# Nanobody swaps against an SprT family metalloprotease

An arginine on a target loop stood out at this site, touched by the nanobody's framework, CDR2 and CDR3 alike. The target was an SprT family zinc-dependent metalloprotease from Gammaproteobacteria. All structures and outcomes here were predicted, and none was tested experimentally.

Target sequence: MFKRLFSPAHRPAIQGTTVAQCIPATRAQEEAQIHLESACLRAEAVLGIQVPRPALSFKLRGRCAGMAHLQENRMRLNAVLLEENPQVFFTEVIPHELCHLLAYRQHGRVAPHGREWQALMRGVFGLAPRTTHSLDTQSVSRSVDYRCGCGTVPLSIRRHNKVVRGQSQYLCRRCGQRLSAA

Starting nanobody: EVQLVESGGGVVQPGRSLRLSCAASGFTFSDYSMHWVRQAPGKGLEWIGNINPIGITDYNPSLKSLVTISRDDSTNTLYLQMNSLRAEDTAIYYCAREAIDDEYNPFIPELDYWGKGTLVTVSS

Predicted starting complex, target first:
């Protein structure tokens, strides 16, 4: 089990890290690198393995907070979203994406949010294993515009219907305001 | 049936501290992120912060230095510690549960169950 995770065939060469390495442009990007290292150390301690460090970059755009590139052992984070609320990245997004990389190295190709990923989220980080990131939902889904102090925030039709039915409320962690229909 | 019951509100002098409690029942408390939210008279809801199942907290940036959220999973209780209270901290304080939703968005949590709130009045 542990030797499969550290197979040379599944890990980019150390020299490949220099090609994918991104020099941090901001304090939040610098801290993200520190938190990724901390997350890797926690995974090593809990799983009893060596964790090859992902190449980290900040060039992801749109509404997606993070993305794991399994074969390249790469993590991409959204610089705009990171600057707006870095604590969410440090405590949730980075562990989420690292667990995709860990699941791949331990088990090969598995369902992205399947039981292997869920076990890592709970077992390594103690996080609820959510099945999707709404920020990863691209423009293919219909949405309804809502507003908070940060501006316009799209909600899916499903979330919009929950608001209309009085079943849920949505709060913005960036500005602290409730979302209301635009 | 999910229930959240806040307590510890009341009249408090400016500059003092106050600790609020939220007793949870009807669900596995230790599996959920929990939130504090407040509403000042005539104002909208203001998110205070949250705590996840393993004790990691996040706070509204405007309140971060004034509040601390903690949880005790053995008693199913959520806490809000508020320090250096001022008149603008007068509000109804609510605890709320974060839904475990398959449309996870870490910046826009879904809050599905709320307590009735506890009134805090900061007055000399």
């Amino acid at each position: 089990m542990f030797k499969r995770l550290f197979s040379p065939a599944h890990r980019p060469a150390i020299q490949g890290t220099t090609v994918a390495q991104c020099i941090p442009a901001t304090r939040a990007q610098e801290e993200a690198q520190i938190h990724l290292e901390s997350a890797c150390l926690r995974a090593e301690a809990v799983l009893g393995i060596q964790v090859p460090r992902p190449a980290l970059s900040f060039k992801l755009r749109g509404r997606c907070a993070g993305m794991a590139h399994l074969q390249e052992n790469r993590m991409r984070l959204n610089a705009v979203l990171l600057e707006e609320n870095p604590q969410v990245f440090f405590t949730e997004v980075i562990p989420h994406e690292l667990c995709h990389l860990l699941a791949y190295r331990q088990h090969g190709r598995v369902a992205p949010h399947g039981r292997e990923w869920q076990a890592l989220m709970r077992g390594v980080f103690g996080l609820a294993p959510r099945t999707t990131h709404s920020l990863d939902t691209q423009s293919v889904s219909r949405s309804v515009d809502y507003r908070c102090g940060c501006g316009t925030v799209p909600l899916s039709i499903r979330r919009h219907n929950k608001v209309v039915r009085g079943q849920s409320q949505y709060l913005c962690r960036r500005c602290g305001q409730r979302l209301s229909a635009a | 049936e999910v229930q959240l019951v806040e307590s510890g509100g009341g009249v408090v002098q400016p500059g003092r501290s106050l600790r609020l409690s939220c007793a949870a029942s009807g669900f596995t408390f230790s599996d959920y992120s929990m939130h504090w939210v407040r509403q000042a008279p005539g104002k909208g809801l203001e998110w205070i912060g949250n705590i996840n199942p393993i004790g990691i907290t996040d706070y509204n940036p405007s309140l971060k230095s004034l509040v601390t959220i903690s949880r005790d999973d053995s008693t199913n209780t959520l806490y809000l510690q508020m320090n250096s209270l001022r008149a603008e901290d007068t509000a109804i304080y609510y605890c709320a549960r974060e839904a475990i939703d398959d449309e996870y968005n870490p910046f826009i949590p879904e809050l599905d169950y709320w307590g009735k709130g506890t009134l805090v009045t900061v007055s000399s």

Numbering ran sequentially along each chain, without an antibody scheme. That arginine, Arg173, followed a target strand whose Gln169 and Leu171 paired with the CDR3 backbone. Acidic CDR3 side chains met the target's Arg130, Arg158, Arg159 and Lys162. Each mutant was made from and compared with the reference, the best design so far.

## Ser33→Gly, Tyr104→Pro and Leu111→Asn

This mutant ranked lower than the starting nanobody. In CDR3, Tyr104 had hydrogen-bonded to target Glu92 and Leu111 had rested on target Leu171, while Ser33 in CDR1 had no stable partner. The mutant could not be placed reliably, leaving the cause open.

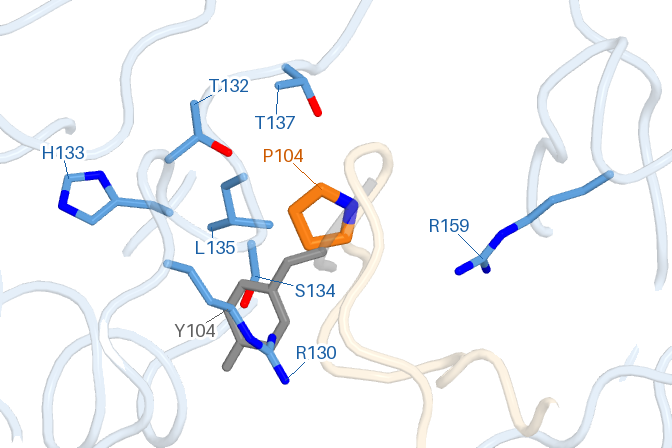
Tyr104→Pro near target Arg130, Thr132 and His133, with the old side chain gray, the new one orange and target residues blue. In every panel, a dashed line is a polar contact in that particular model; only those that persist from model to model count as bonds in the text.

## Pro109→Ala

Alanine at CDR3 position 109 came out far ahead in the prediction and was carried forward. It kept the backbone hydrogen bond to target Leu171 but gave up proline's contact with Arg173. Binder Glu110 gained a salt bridge to target Arg159, and framework Trp114 reached Leu171. Removing the rigid ring may have let the loop settle along the target strand.

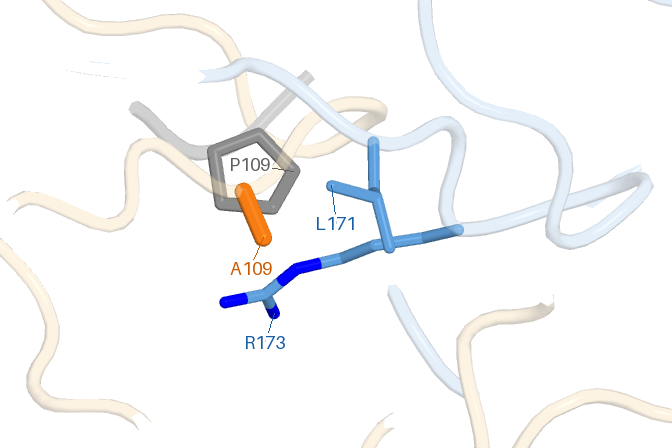
Pro109→Ala beside target Leu171 and Arg173.

## Asn50→Asp, Ile54→Asn and Glu103→Gln

Together these swaps ranked lower than the new reference. The binder shifted: in CDR2, Asp50 formed a salt bridge with target Arg173, but Asn54 lost isoleucine's packing against target Arg42, Phe125 and Gly126. Neutral Gln103 in CDR3 gave up the salt bridges to target Arg158 and Arg159. Either loss could have mattered.

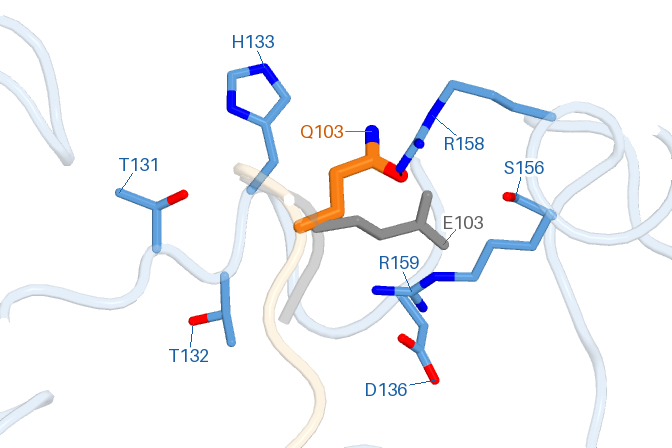
Glu103→Gln with target Ser156, Arg158 and Arg159.

## Glu98→Arg, Asn105→Tyr and Asp112→Lys

This CDR3 mutant fell far behind. Arg98 lost glutamate's salt bridges to target Arg130 and Arg173, Tyr105 leaned on target Arg159, and Lys112 stayed peripheral. The binder moved, pulling CDR2 off target Phe125. Added positive charge probably suited this arginine-rich surface poorly.

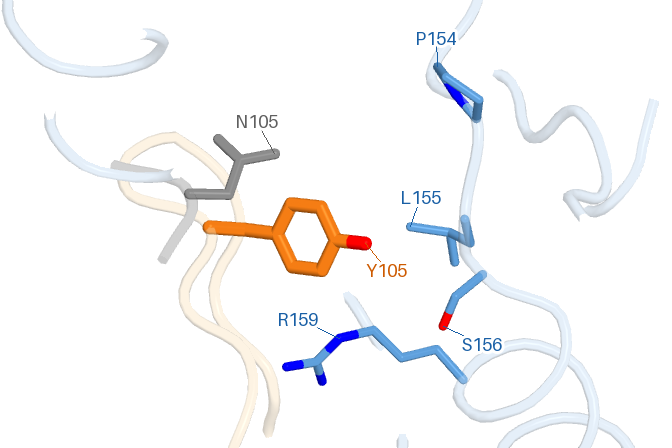
Asn105→Tyr near target Leu155 and Arg159, with the old binder overlaid on the new pose.

## Tyr104→Phe

Phenylalanine at 104 ranked about level with the reference and was not kept. The ring still lay against target His96, Arg130 and Thr132, and also touched Glu92, so the hydroxyl appeared dispensable.

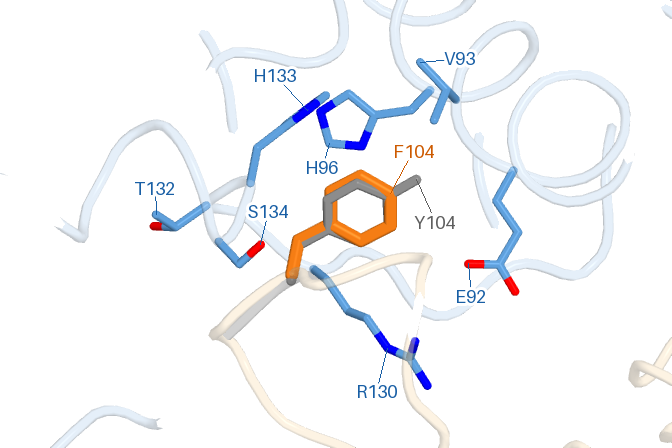
Tyr104→Phe among target Glu92, His96, Arg130 and Thr132.

## Glu98→Tyr, Asp102→Leu and Phe107→Asp

These CDR3 swaps ranked far lower. Position 98 lost its salt bridges, and 102 its hydrogen bonds to target Thr131. Asp107 kept the backbone bond to target Arg173 but traded phenylalanine's packing on Asn85 and Val88 for Arg174. The pose changed, and no single swap could be blamed.

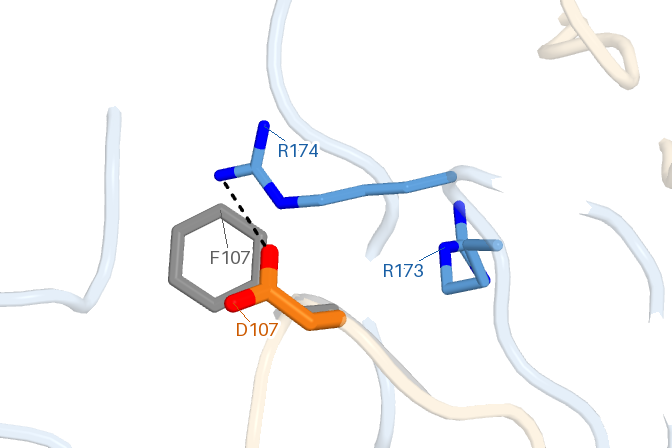
Phe107→Asp by target Arg173 and Arg174, with the old binder overlaid on the new pose.

## Glu103→Tyr, Ile108→Val and Glu110→Asp

The prediction put this mutant far behind. Both glutamates had formed salt bridges with the target helix bearing Arg158, Arg159 and Lys162, while Ile108 had nestled against target Tyr170 and Leu179. Removing a charge and shortening the other side chains may have loosened this region, but no dependable pose emerged to show it.

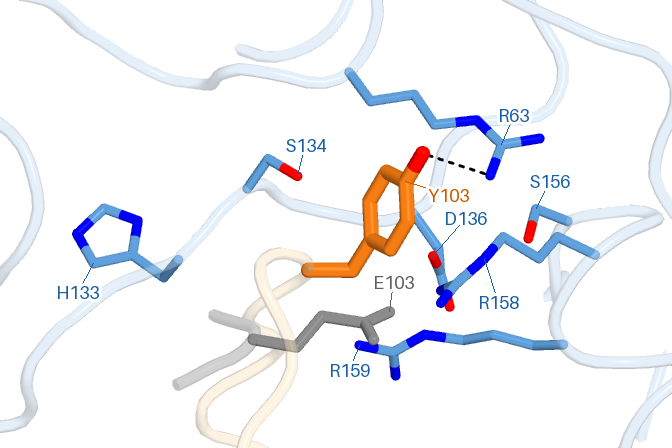
Glu103→Tyr near target Ser156, Arg158 and Arg159.

## Ala109→Tyr

Tyrosine at 109 left the ranking about unchanged, so the reference retained alanine. The backbone bond to target Leu171 survived, and the ring lay against Arg173, which lost its contacts with binder Trp47 and Asp58. Binder Ile108 gained packing on target Leu155 and Arg159. Gains and losses may have cancelled.

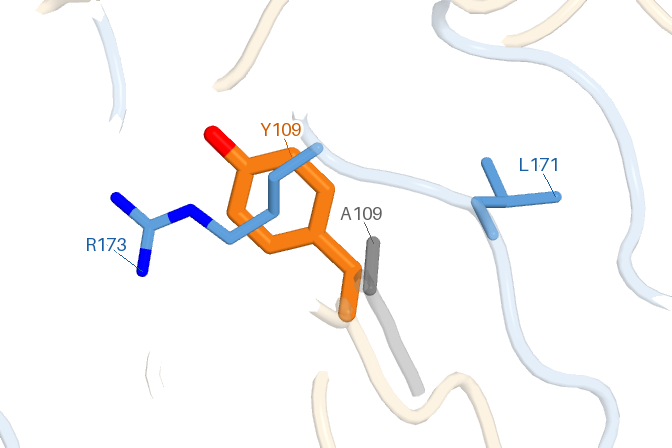
Ala109→Tyr beside target Leu171 and Arg173.

## Glu103→Gly

With glycine at 103, the design ranked far lower. The backbone still bonded to target Arg159, but the hydrogen bond to Ser156 and the salt bridges to Arg158 and Arg159 vanished. This lone swap suggested that the glutamate anchored CDR3, though glycine's flexibility may also have hurt.

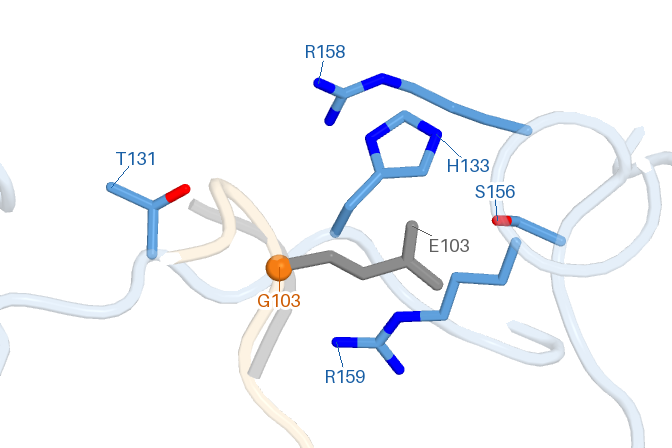
Glu103→Gly facing target Ser156, Arg158 and Arg159.

## Glu98→Asp, Tyr104→Gln and Leu111→Thr

This combination came out behind. Asp98 kept the charge but no longer reached target Arg130 or Arg173. In a shifted pose, Gln104 met target Met67 and Ala68 instead of the aromatic ring's former partners, while Thr111 preserved the backbone bond to target Gln169. Lost reach and lost ring packing were both plausible causes.

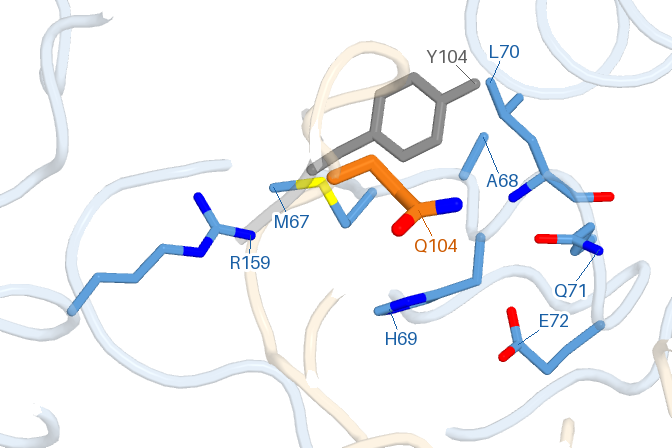
Tyr104→Gln near target Met67 and Ala68, with the old binder overlaid on the new pose.

## Pro53→Leu

Leucine at CDR2 position 53 roughly tied with the reference and was dropped. Both residues merely grazed target Gly126, consistent with a position at the rim of the interface.

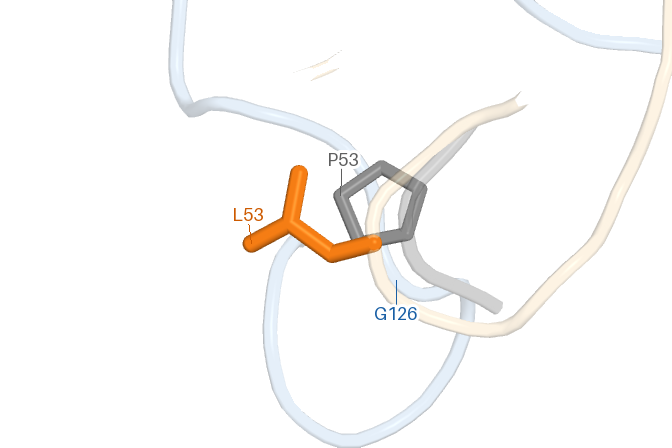
Pro53→Leu next to target Gly126.

## Gly55→Asn, Ala99→Gly and Phe107→Asp

The mutant carrying these swaps ranked lower. Neither Asn55 in CDR2 nor Gly99 in CDR3 made a lasting contact. Asp107 again left target Asn85 and Val88 for Arg174 as the binder moved and CDR2 slipped off target Phe125. The swaps' effects could not be separated.

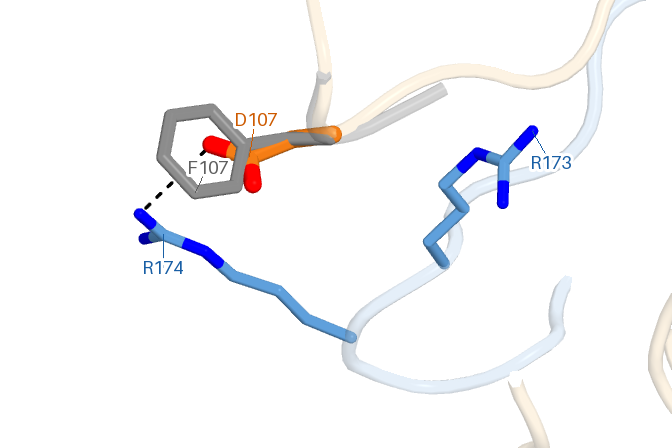
Phe107→Asp with target Arg173 and Arg174, the old binder superimposed on the new pose.

## Pro106→Thr

Threonine at CDR3 position 106 came out behind in the prediction. Proline had fitted against target Val88, Glu92 and Val93, whereas threonine made a backbone hydrogen bond to target Arg173 in an altered pose. The proline probably supplied both nonpolar packing and a useful bend.

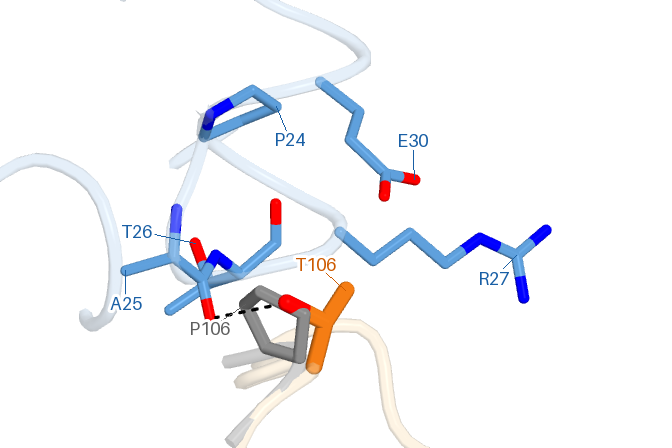
Pro106→Thr with target Pro24, Thr26 and Arg27, the old binder superimposed on the new pose.

## Glu103→Asp

Shortening residue 103 to aspartate ranked lower. It still paired with target Arg159 but lost Ser156 and Arg158. Together with the larger drop for glycine, this suggested that both charge and reach counted.

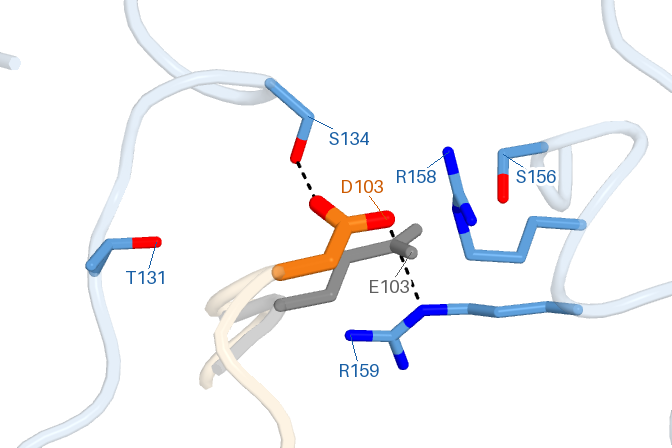
Glu103→Asp facing target Ser156, Arg158 and Arg159.

## Ile54→Leu

Leucine at 54 finished about even, leaving the reference in place. It lost isoleucine's contacts with target Arg42, Phe125 and Gly126, so this CDR2 packing apparently contributed little. Its loss in earlier mutants may have been a symptom of their movement.

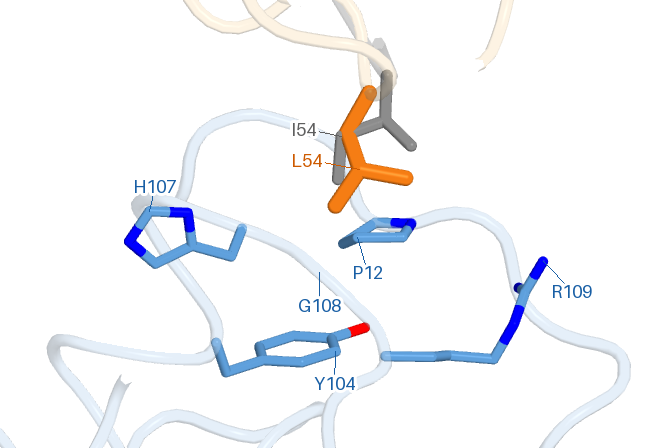
Ile54→Leu with the target's Tyr104, His107 and Arg109, the old binder superimposed on the new pose.

## Tyr104→Phe, Phe107→Asp and Ala109→Tyr

This mutant ranked higher and became the reference. Phe104 rested on target Arg130, Asp107 touched target Val153 while keeping its backbone bond to Arg173, and Tyr109 covered target Leu171 and Arg173. Binder Ile108 gained contacts with target Leu155, Arg159 and Arg173, although binder Asp58 and Glu98 lost salt bridges.

The swaps at 104 and 109 had each been neutral alone, and Asp107 had appeared only in combinations that fell behind. The aspartate may have suited the basic surroundings, or the swaps may have cooperated; it was never tried alone.

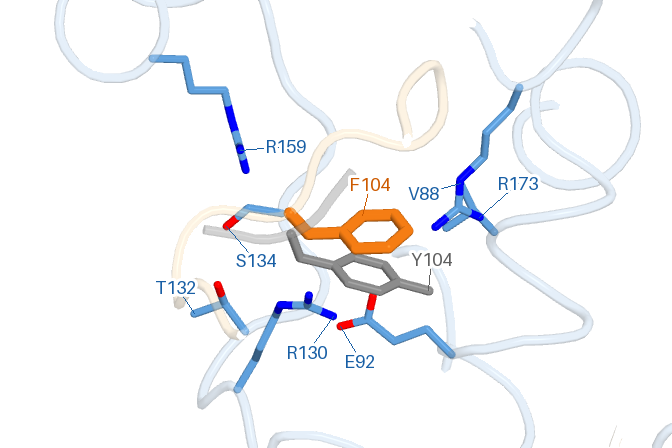
Tyr104→Phe near target Glu92, Arg130 and Arg173.

## Ile108→Phe

Phenylalanine at 108 came out behind that reference. It kept isoleucine's contacts and added target Val153, but binder Glu103 lost its hydrogen bond to target Ser156 and its salt bridge to Arg159. The bulkier ring may have disturbed that neighbouring polar network.

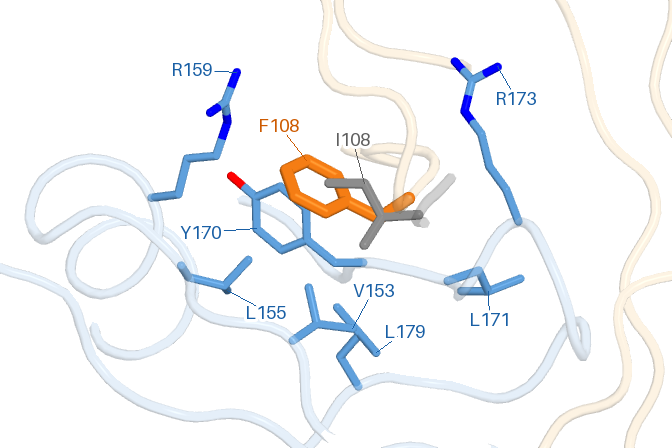
Ile108→Phe among target Val153, Leu155, Arg159, Tyr170 and Leu179.

## The resulting design: Tyr104→Phe, Phe107→Asp and Pro109→Tyr

The best design ranked far higher than the start, with a moderately confident predicted interface. Position 109 had reached tyrosine by way of alanine.

Final sequence: EVQLVESGGGVVQPGRSLRLSCAASGFTFSDYSMHWVRQAPGKGLEWIGNINPIGITDYNPSLKSLVTISRDDSTNTLYLQMNSLRAEDTAIYYCAREAIDDEFNPDIYELDYWGKGTLVTVSS

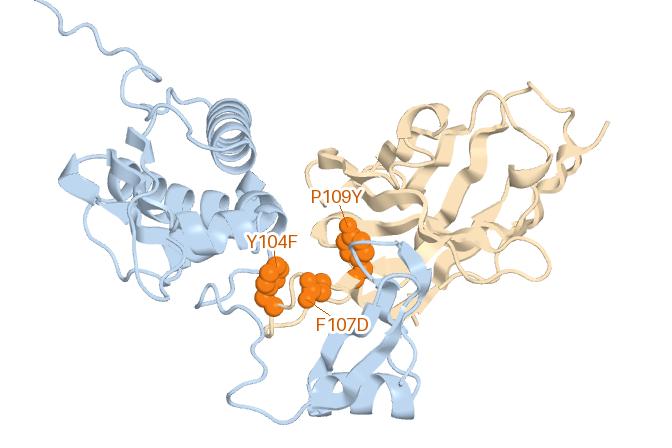
The final complex, with the target pale blue, the binder pale orange and side chains differing from the start as orange spheres.

## What this target wanted

The predictions favored an acidic CDR3 whose backbone at 107, 109 and 111 paired with target Arg173, Leu171 and Gln169. Binder Asp101, Glu103 and Glu110 faced the basic helix, and 103 did best as glutamate. On the binder, they also favored an aromatic ring at 104, proline at 106, isoleucine over phenylalanine at 108, and alanine or tyrosine over proline at 109. Aspartate at 107 was supported only alongside Phe104 and Tyr109, while CDR2 positions 53 and 54 tolerated leucine.

The changes to avoid were trimming Glu103, putting threonine at 106, adding bulk at 108 and, judging from one combined mutant, bringing positive charge to this already basic site.